The target is Immunity protein Imm1: MDVLWSATDLESGRSSAIERHSGIEELADHFTALRSRGRGYVEVRRPGSEFPLLTLGFQDNHAVIHVFGDAERSSLLIGDGTAASDASVHVPIMDDLVVFSGDLALDVDRAWITVHHFIRTGRPAELGEWREL

The starting nanobody, numbered sequentially along its chain: QVQLVETGGGLVQAGGSLRLSCAASGNLRNVLMMGWFRQAPGKQRELVAAIYFEGPTEYADSVKGRFTISRDNTKGSVYLQMNSLKPEDTAVYYCAAQAIRPRGYKYDYWGRGTQVTVSS

Co-folded model of the target and the binder:
């Protein structure tokens, strides 16, 4: 199952815009390495389509997912309740930590399952409820 | 493109108050944060207060309890209420916005700044 993706570079710890085309196993290995370091940022899309583009930013056990349906529009996936709605969670967007309310946080392992489902189906609507930015 | 224009700066005595306004215009989609930074002469620009998508706020420790950031969602305007002002709050205050775009691009937008001077 092929995916196009870019991610936080493992050696430098900085976000890379260089897009890789690989099987999902290479992305999964990269994500596992980022998990062991405690934070990371990943962008994914399916071959043959520039959009939808899905992003995952995480720090420790909290993740936030964006989808871009086109160059102009983005939405945030409503979280799974892992964080309290009045809490603040910090996750990287590229190289910068950004603050989100806790109702937008997913458990990071569930977030990975969500990304895997997107790569398999290409259907963002199946991932859950979205809040437009 | 986002354009930011600050107003409300000026001269005020210690213990006084000011309210800064930031008028935002242009394409405000994908804005994750708006906020206020300040820069005193000879110092680096520092975050004063930020408001994030759907409401989380952050404050510099030096202003907690004295400054309040708020947002008018209908106008896209952002405000900084500054109470109990001290001479060390003297600086140029900048409105800023952070937006995200696909393919890993992030854009920071800045206003021109407004001077706040607090006399003893």

All structures and changes in binding described here are computed predictions, not laboratory measurements.

What happens with arginine in place of the binder's Tyr52? This CDR2 tyrosine rests against the target's Val98 and Val99. Predicted affinity falls sharply, and the variant cannot be placed on the target with confidence. The two valines probably suit an aromatic ring better than a flexible, charged side chain.

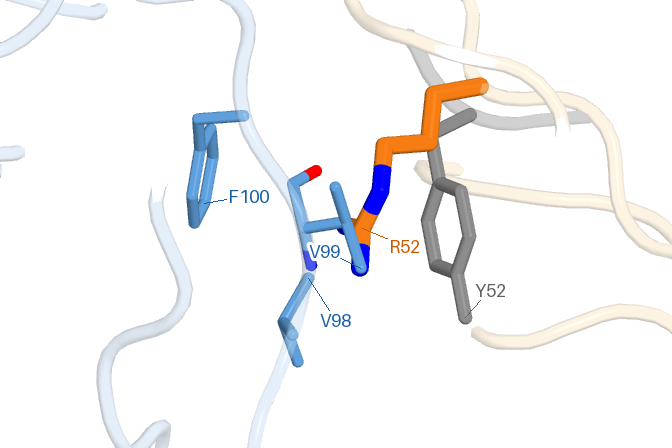
Arginine (orange) in place of Tyr52 (gray), overlaid on the earlier pose, with target Val98, Val99 and Phe100 (blue). Only one of the repeated predictions is pictured each time, with dashes for its possible hydrogen bonds; the description keeps to bonds found in a majority of the models.

How does tryptophan fare in place of Pro102? The proline, in CDR3, touches target Phe51, Phe68 and Ala71. The variant scores about level with the starting design, which is retained. Tryptophan keeps both phenylalanines and trades Ala71 for Glu50, while contacts with target Leu133 and Val99 are lost elsewhere. There seems to be room for bulk, but little reward.

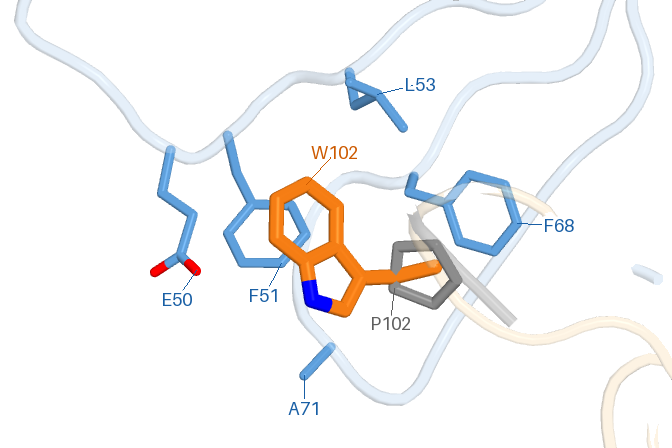
Tryptophan in place of Pro102, with target Glu50, Phe51 and Phe68.

What about glutamine in place of Asn30, together with aspartate in place of Tyr52? Asn30, in CDR1, hydrogen-bonds to target Ser74 and the backbone of Glu72, while Tyr52 covers the valine pair. This design ranks far below the start and has no reliable pose. Charge beside the valines is again a plausible cause, though glutamine may contribute.

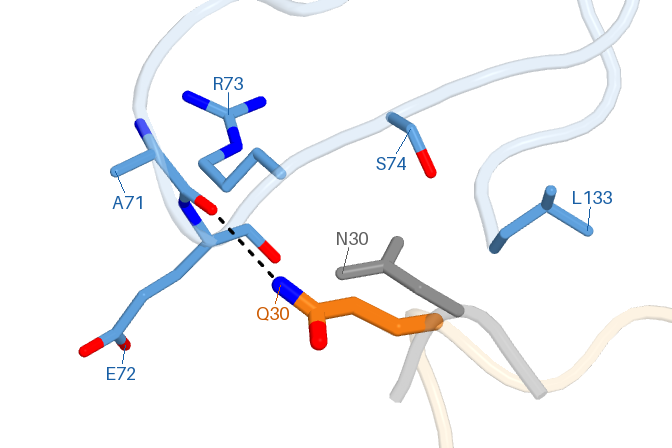
Glutamine in place of Asn30, with target Glu72, Arg73 and Ser74.

What comes of valine in place of Asn30 and histidine in place of Arg103? Asn30 supplies those hydrogen bonds, and Arg103, in CDR3, forms a salt bridge with target Glu19 while lying near the target's like-charged Arg45. The pair scores below the start. Its placement is uncertain, so the loss of polar partners is only a tentative explanation.

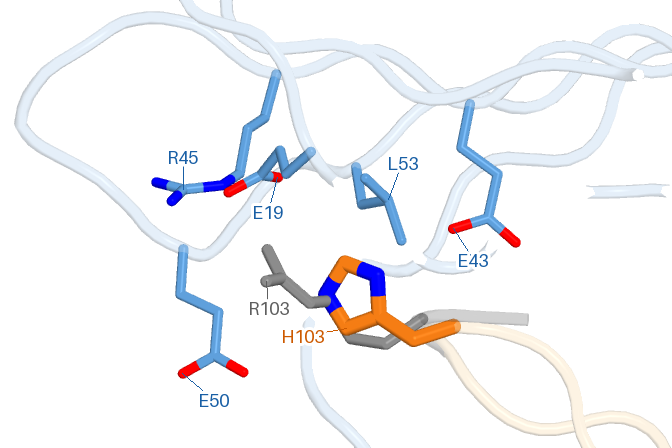
Histidine in place of Arg103, with target Glu19, Glu43 and Arg45.

And phenylalanine in place of Pro102, with aspartate in place of Arg103? These neighbours meet the target's phenylalanine pair and Glu19, respectively. Predicted affinity falls far below that of the start, and no dependable pose emerges. Reversing the charge near Glu19 could turn attraction into repulsion, although this round does not separate the substitutions.

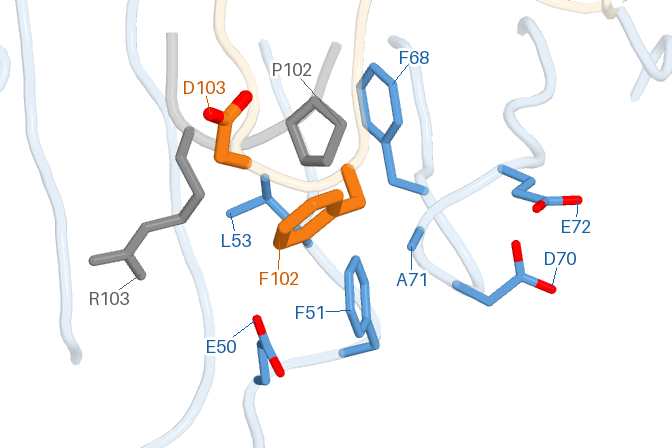
Phenylalanine and aspartate in place of Pro102 and Arg103, with target Glu50, Phe51 and Phe68.

What does phenylalanine do in place of Ile100? This CDR3 isoleucine sits against target Phe68 and Ile93. The variant ranks higher and becomes the best design so far. The ring keeps both partners and adds target His66 and Met94, and the binder's Pro102 now reaches target Leu53. Fuller coverage of this largely hydrophobic patch probably outweighs some packing lost by the binder's Leu32.

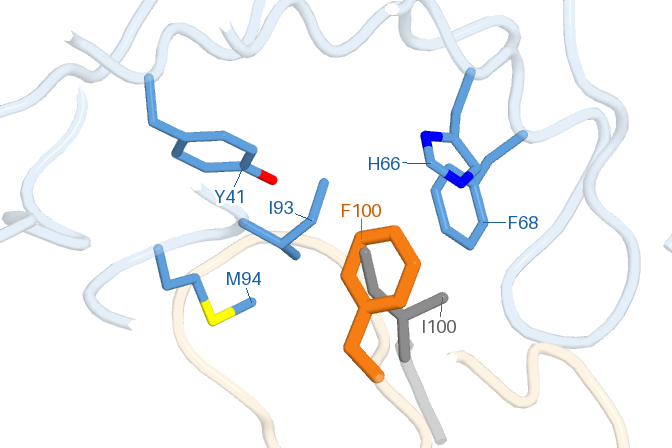
Phenylalanine in place of Ile100, with target His66, Phe68, Ile93 and Met94.

How does that design respond to isoleucine in place of Tyr52 and lysine in place of Phe53? Tyr52 lies on the valines, and its CDR2 neighbour nestles among target Leu76, Leu104, Arg131 and Leu133. The result scores far below the best design so far, with no trustworthy pose. Removing both rings probably costs packing, and lysine brings positive charge toward leucines and an arginine.

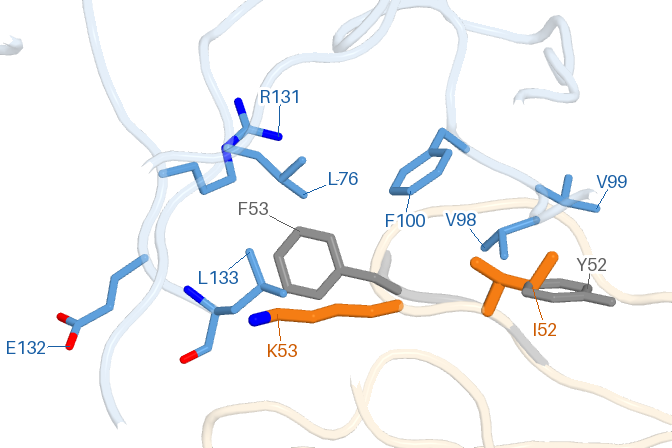
Isoleucine and lysine in place of Tyr52 and Phe53, overlaid on the earlier pose, with target Leu76, Val98, Val99 and Arg131.

What if serine goes in place of Phe53 and asparagine in place of Arg103? Phe53 occupies that leucine-rich patch, while Arg103 pairs with target Glu19 and makes a backbone hydrogen bond to target Glu43. Predicted affinity falls steeply, and the binder's position is unresolved. The shorter side chains may give up both the packing and the salt bridge.

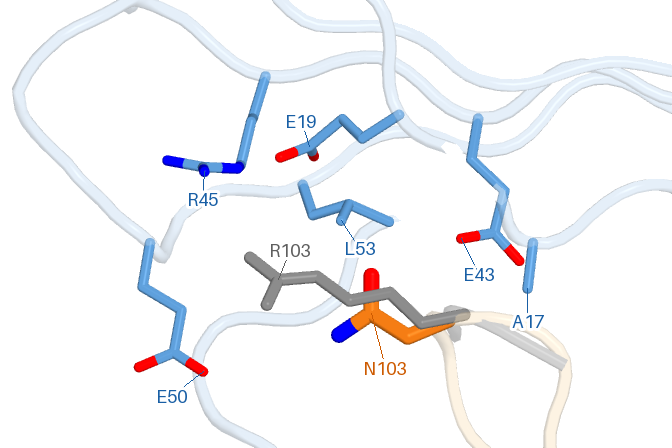
Asparagine in place of Arg103, with target Glu19, Glu43 and Arg45.

What does leucine in place of Arg103 do alone? The arginine has an attractive neighbour in target Glu19 and a repulsive one in target Arg45. The variant ranks lower than the best design so far. Leucine still touches Glu19 and keeps the backbone bond to Glu43, but cannot form a salt bridge. That suggests the attraction is worth more than the repulsion costs.

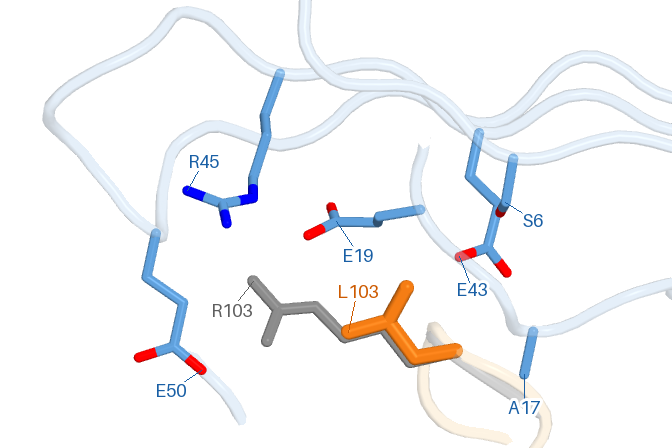
Leucine in place of Arg103, with target Glu19, Glu43 and Arg45.

How about leucine in place of Asn30 and arginine in place of Tyr105? Asn30 hydrogen-bonds to target Ser74, whereas Tyr105, in CDR3, only grazes target Met94. Predicted affinity rises, and both substitutions are carried forward. Leucine lies against target Phe68, Glu72, Arg73 and Ser74, the binder's Asn27 gains a hydrogen bond to Glu72, and packing shifts elsewhere. Arg105 also just brushes Met94, so leucine looks the likelier contributor, but neither is tested alone.

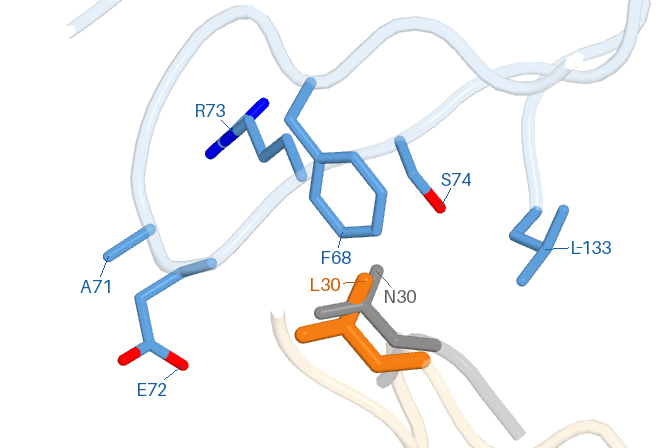
Leucine in place of Asn30, with target Phe68, Glu72, Arg73 and Ser74.

What follows from asparagine in place of Pro56 and glutamine in place of Arg103? Pro56, in CDR2, leans on the target strand from Val99 to Ser101, and Arg103 now bridges to both Glu19 and Glu50 of the target. The design ranks far lower and lacks a convincing pose. Neutral glutamine cannot replace those salt bridges, and losing proline may also loosen CDR2.

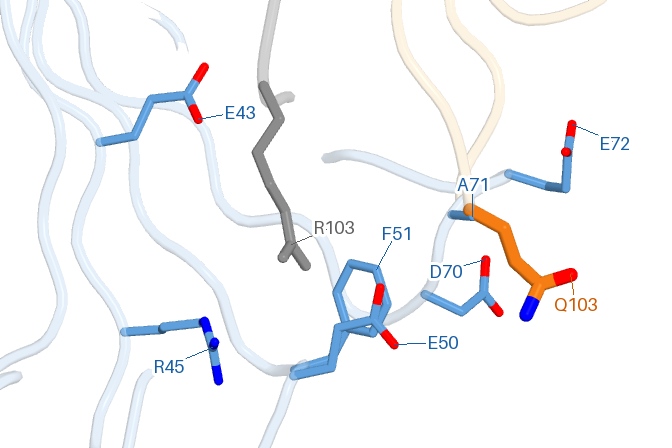
Glutamine in place of Arg103, overlaid on the earlier pose, with target Glu43, Arg45 and Glu50.

What is the effect of valine in place of Glu54? This CDR2 glutamate forms a salt bridge with target Arg131 but also sits near the target's acidic Asp103. The variant scores far below the best design so far. Valine touches target Leu76, Phe100 and Leu104, and its backbone bonds to that of target Ser101, while the binder's Leu30 and Leu32 lose contacts. The site may prefer an acidic side chain, though the contacts do not fully explain so large a fall.

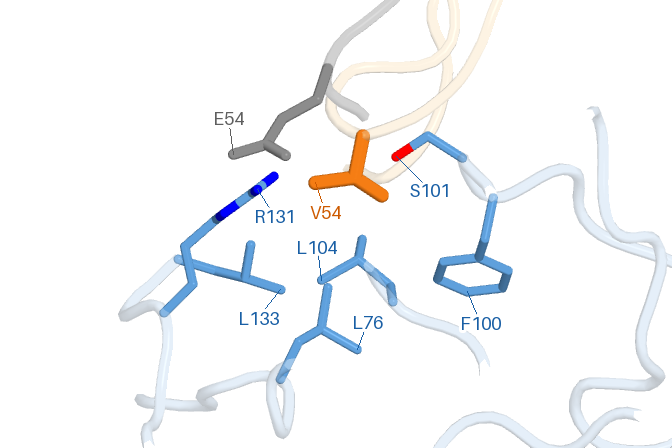
Valine in place of Glu54, with target Leu76, Ser101, Leu104 and Arg131.

Where does arginine in place of the binder's Phe100, with glutamate in place of Gly104, leave the design? The ring now contacts target Ile93, Met94, Asp96 and Val98, and the CDR3 glycine skims target Ala17 and Met94. Predicted affinity falls a long way, leaving no clear pose. Arginine may suit the mostly hydrophobic patch poorly, or the loop may need glycine's flexibility.

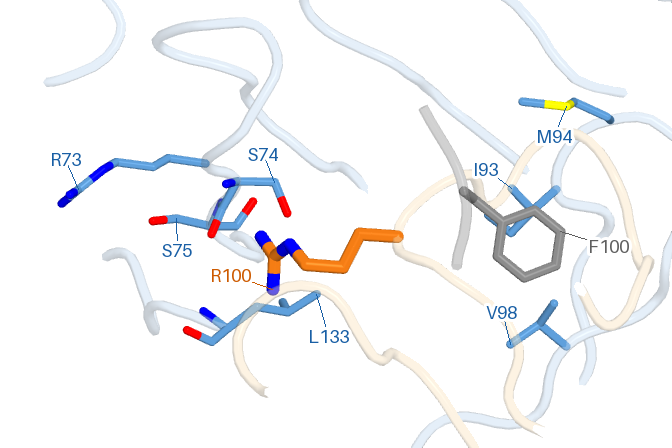
Arginine in place of binder Phe100, overlaid on the earlier pose, with target Ile93, Met94 and Val98.

What about leucine in place of Phe53 and histidine in place of the binder's Phe100? One ring sits among the target's leucines and Arg131, the other on its Ile93 patch. This pair ranks far lower. Leucine retains only target Leu133, while histidine hydrogen-bonds to target Tyr41 and meets Thr55, His66, Phe68 and Ile93. Thinner packing at position 53 and a more polar ring at 100 could each be responsible.

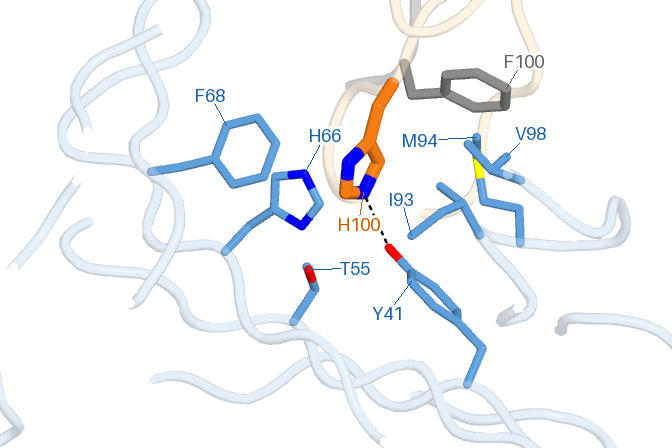
Histidine in place of binder Phe100, with target Tyr41, His66, Phe68 and Ile93.

How do aspartate in place of Glu54 and tryptophan in place of the binder's Phe100 fare? Glu54 pairs with target Arg131, and the phenylalanine touches target Ile93, Met94, Asp96 and Val98. The variant scores above the best design so far, and both substitutions stay. Aspartate gives up the salt bridge but hydrogen-bonds to the side chain and backbone of target Ser101. Tryptophan keeps the old ring's partners except Met94 and adds a hydrogen bond to Asp96. These bonds plausibly explain the rise, though the credit cannot be divided.

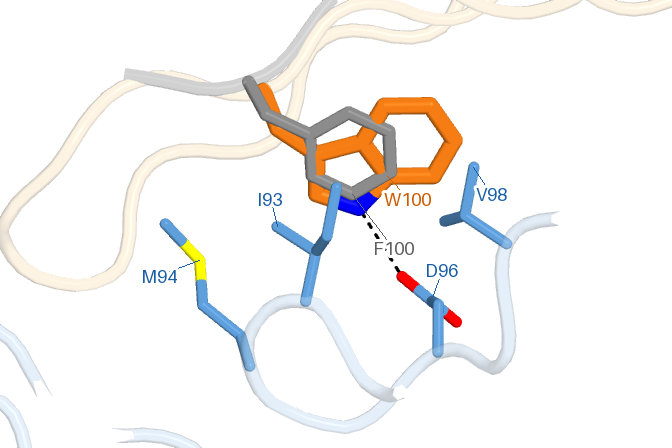
Tryptophan in place of binder Phe100, with target Ile93, Met94, Asp96 and Val98.

The best design overall carries Leu30, Asp54, Trp100 and Arg105. It ranks far higher than the start, and its interface is predicted with confidence.

Its sequence is: QVQLVETGGGLVQAGGSLRLSCAASGNLRLVLMMGWFRQAPGKQRELVAAIYFDGPTEYADSVKGRFTISRDNTKGSVYLQMNSLKPEDTAVYYCAAQAWRPRGRKYDYWGRGTQVTVSS

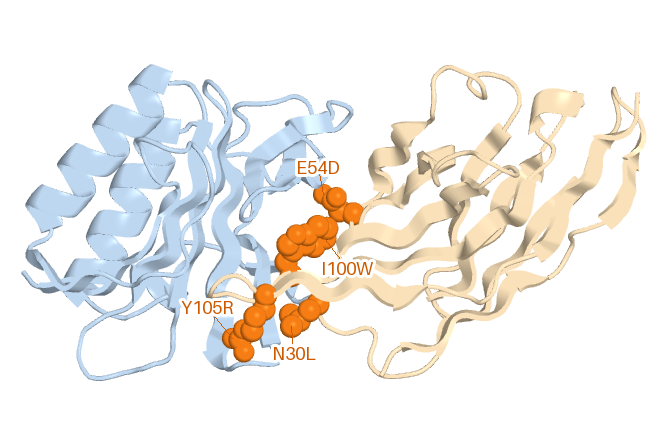
The final complex, with the target pale blue, the binder pale orange and side chains that differ from the start as orange spheres.

So what does Imm1 want from a binder? The predictions favor aromatic rings on its hydrophobic patches: Tyr52 on target Val98 and Val99, Phe53 against target Leu76 and Leu133, and a large, mostly nonpolar ring at binder position 100 beside target Ile93. Phenylalanine helps there on its own, and tryptophan ranks higher still when paired with Asp54.

Around these rings, they favor an acidic residue at binder position 54, able to reach target Ser101 or Arg131, and arginine at 103, facing target Glu19 and Glu50. Leucine appears to suit binder position 30, though it arrives together with Arg105, and position 102 accepts tryptophan without gain.

The clearest things to avoid are valine at 54 and leucine at 103, which each remove a charge, and arginine at 52, which adds one against hydrophobic surface. Designs with charge at 53 or 100, or a smaller side chain at 53, also have much lower predicted affinity, although that evidence comes only from paired substitutions.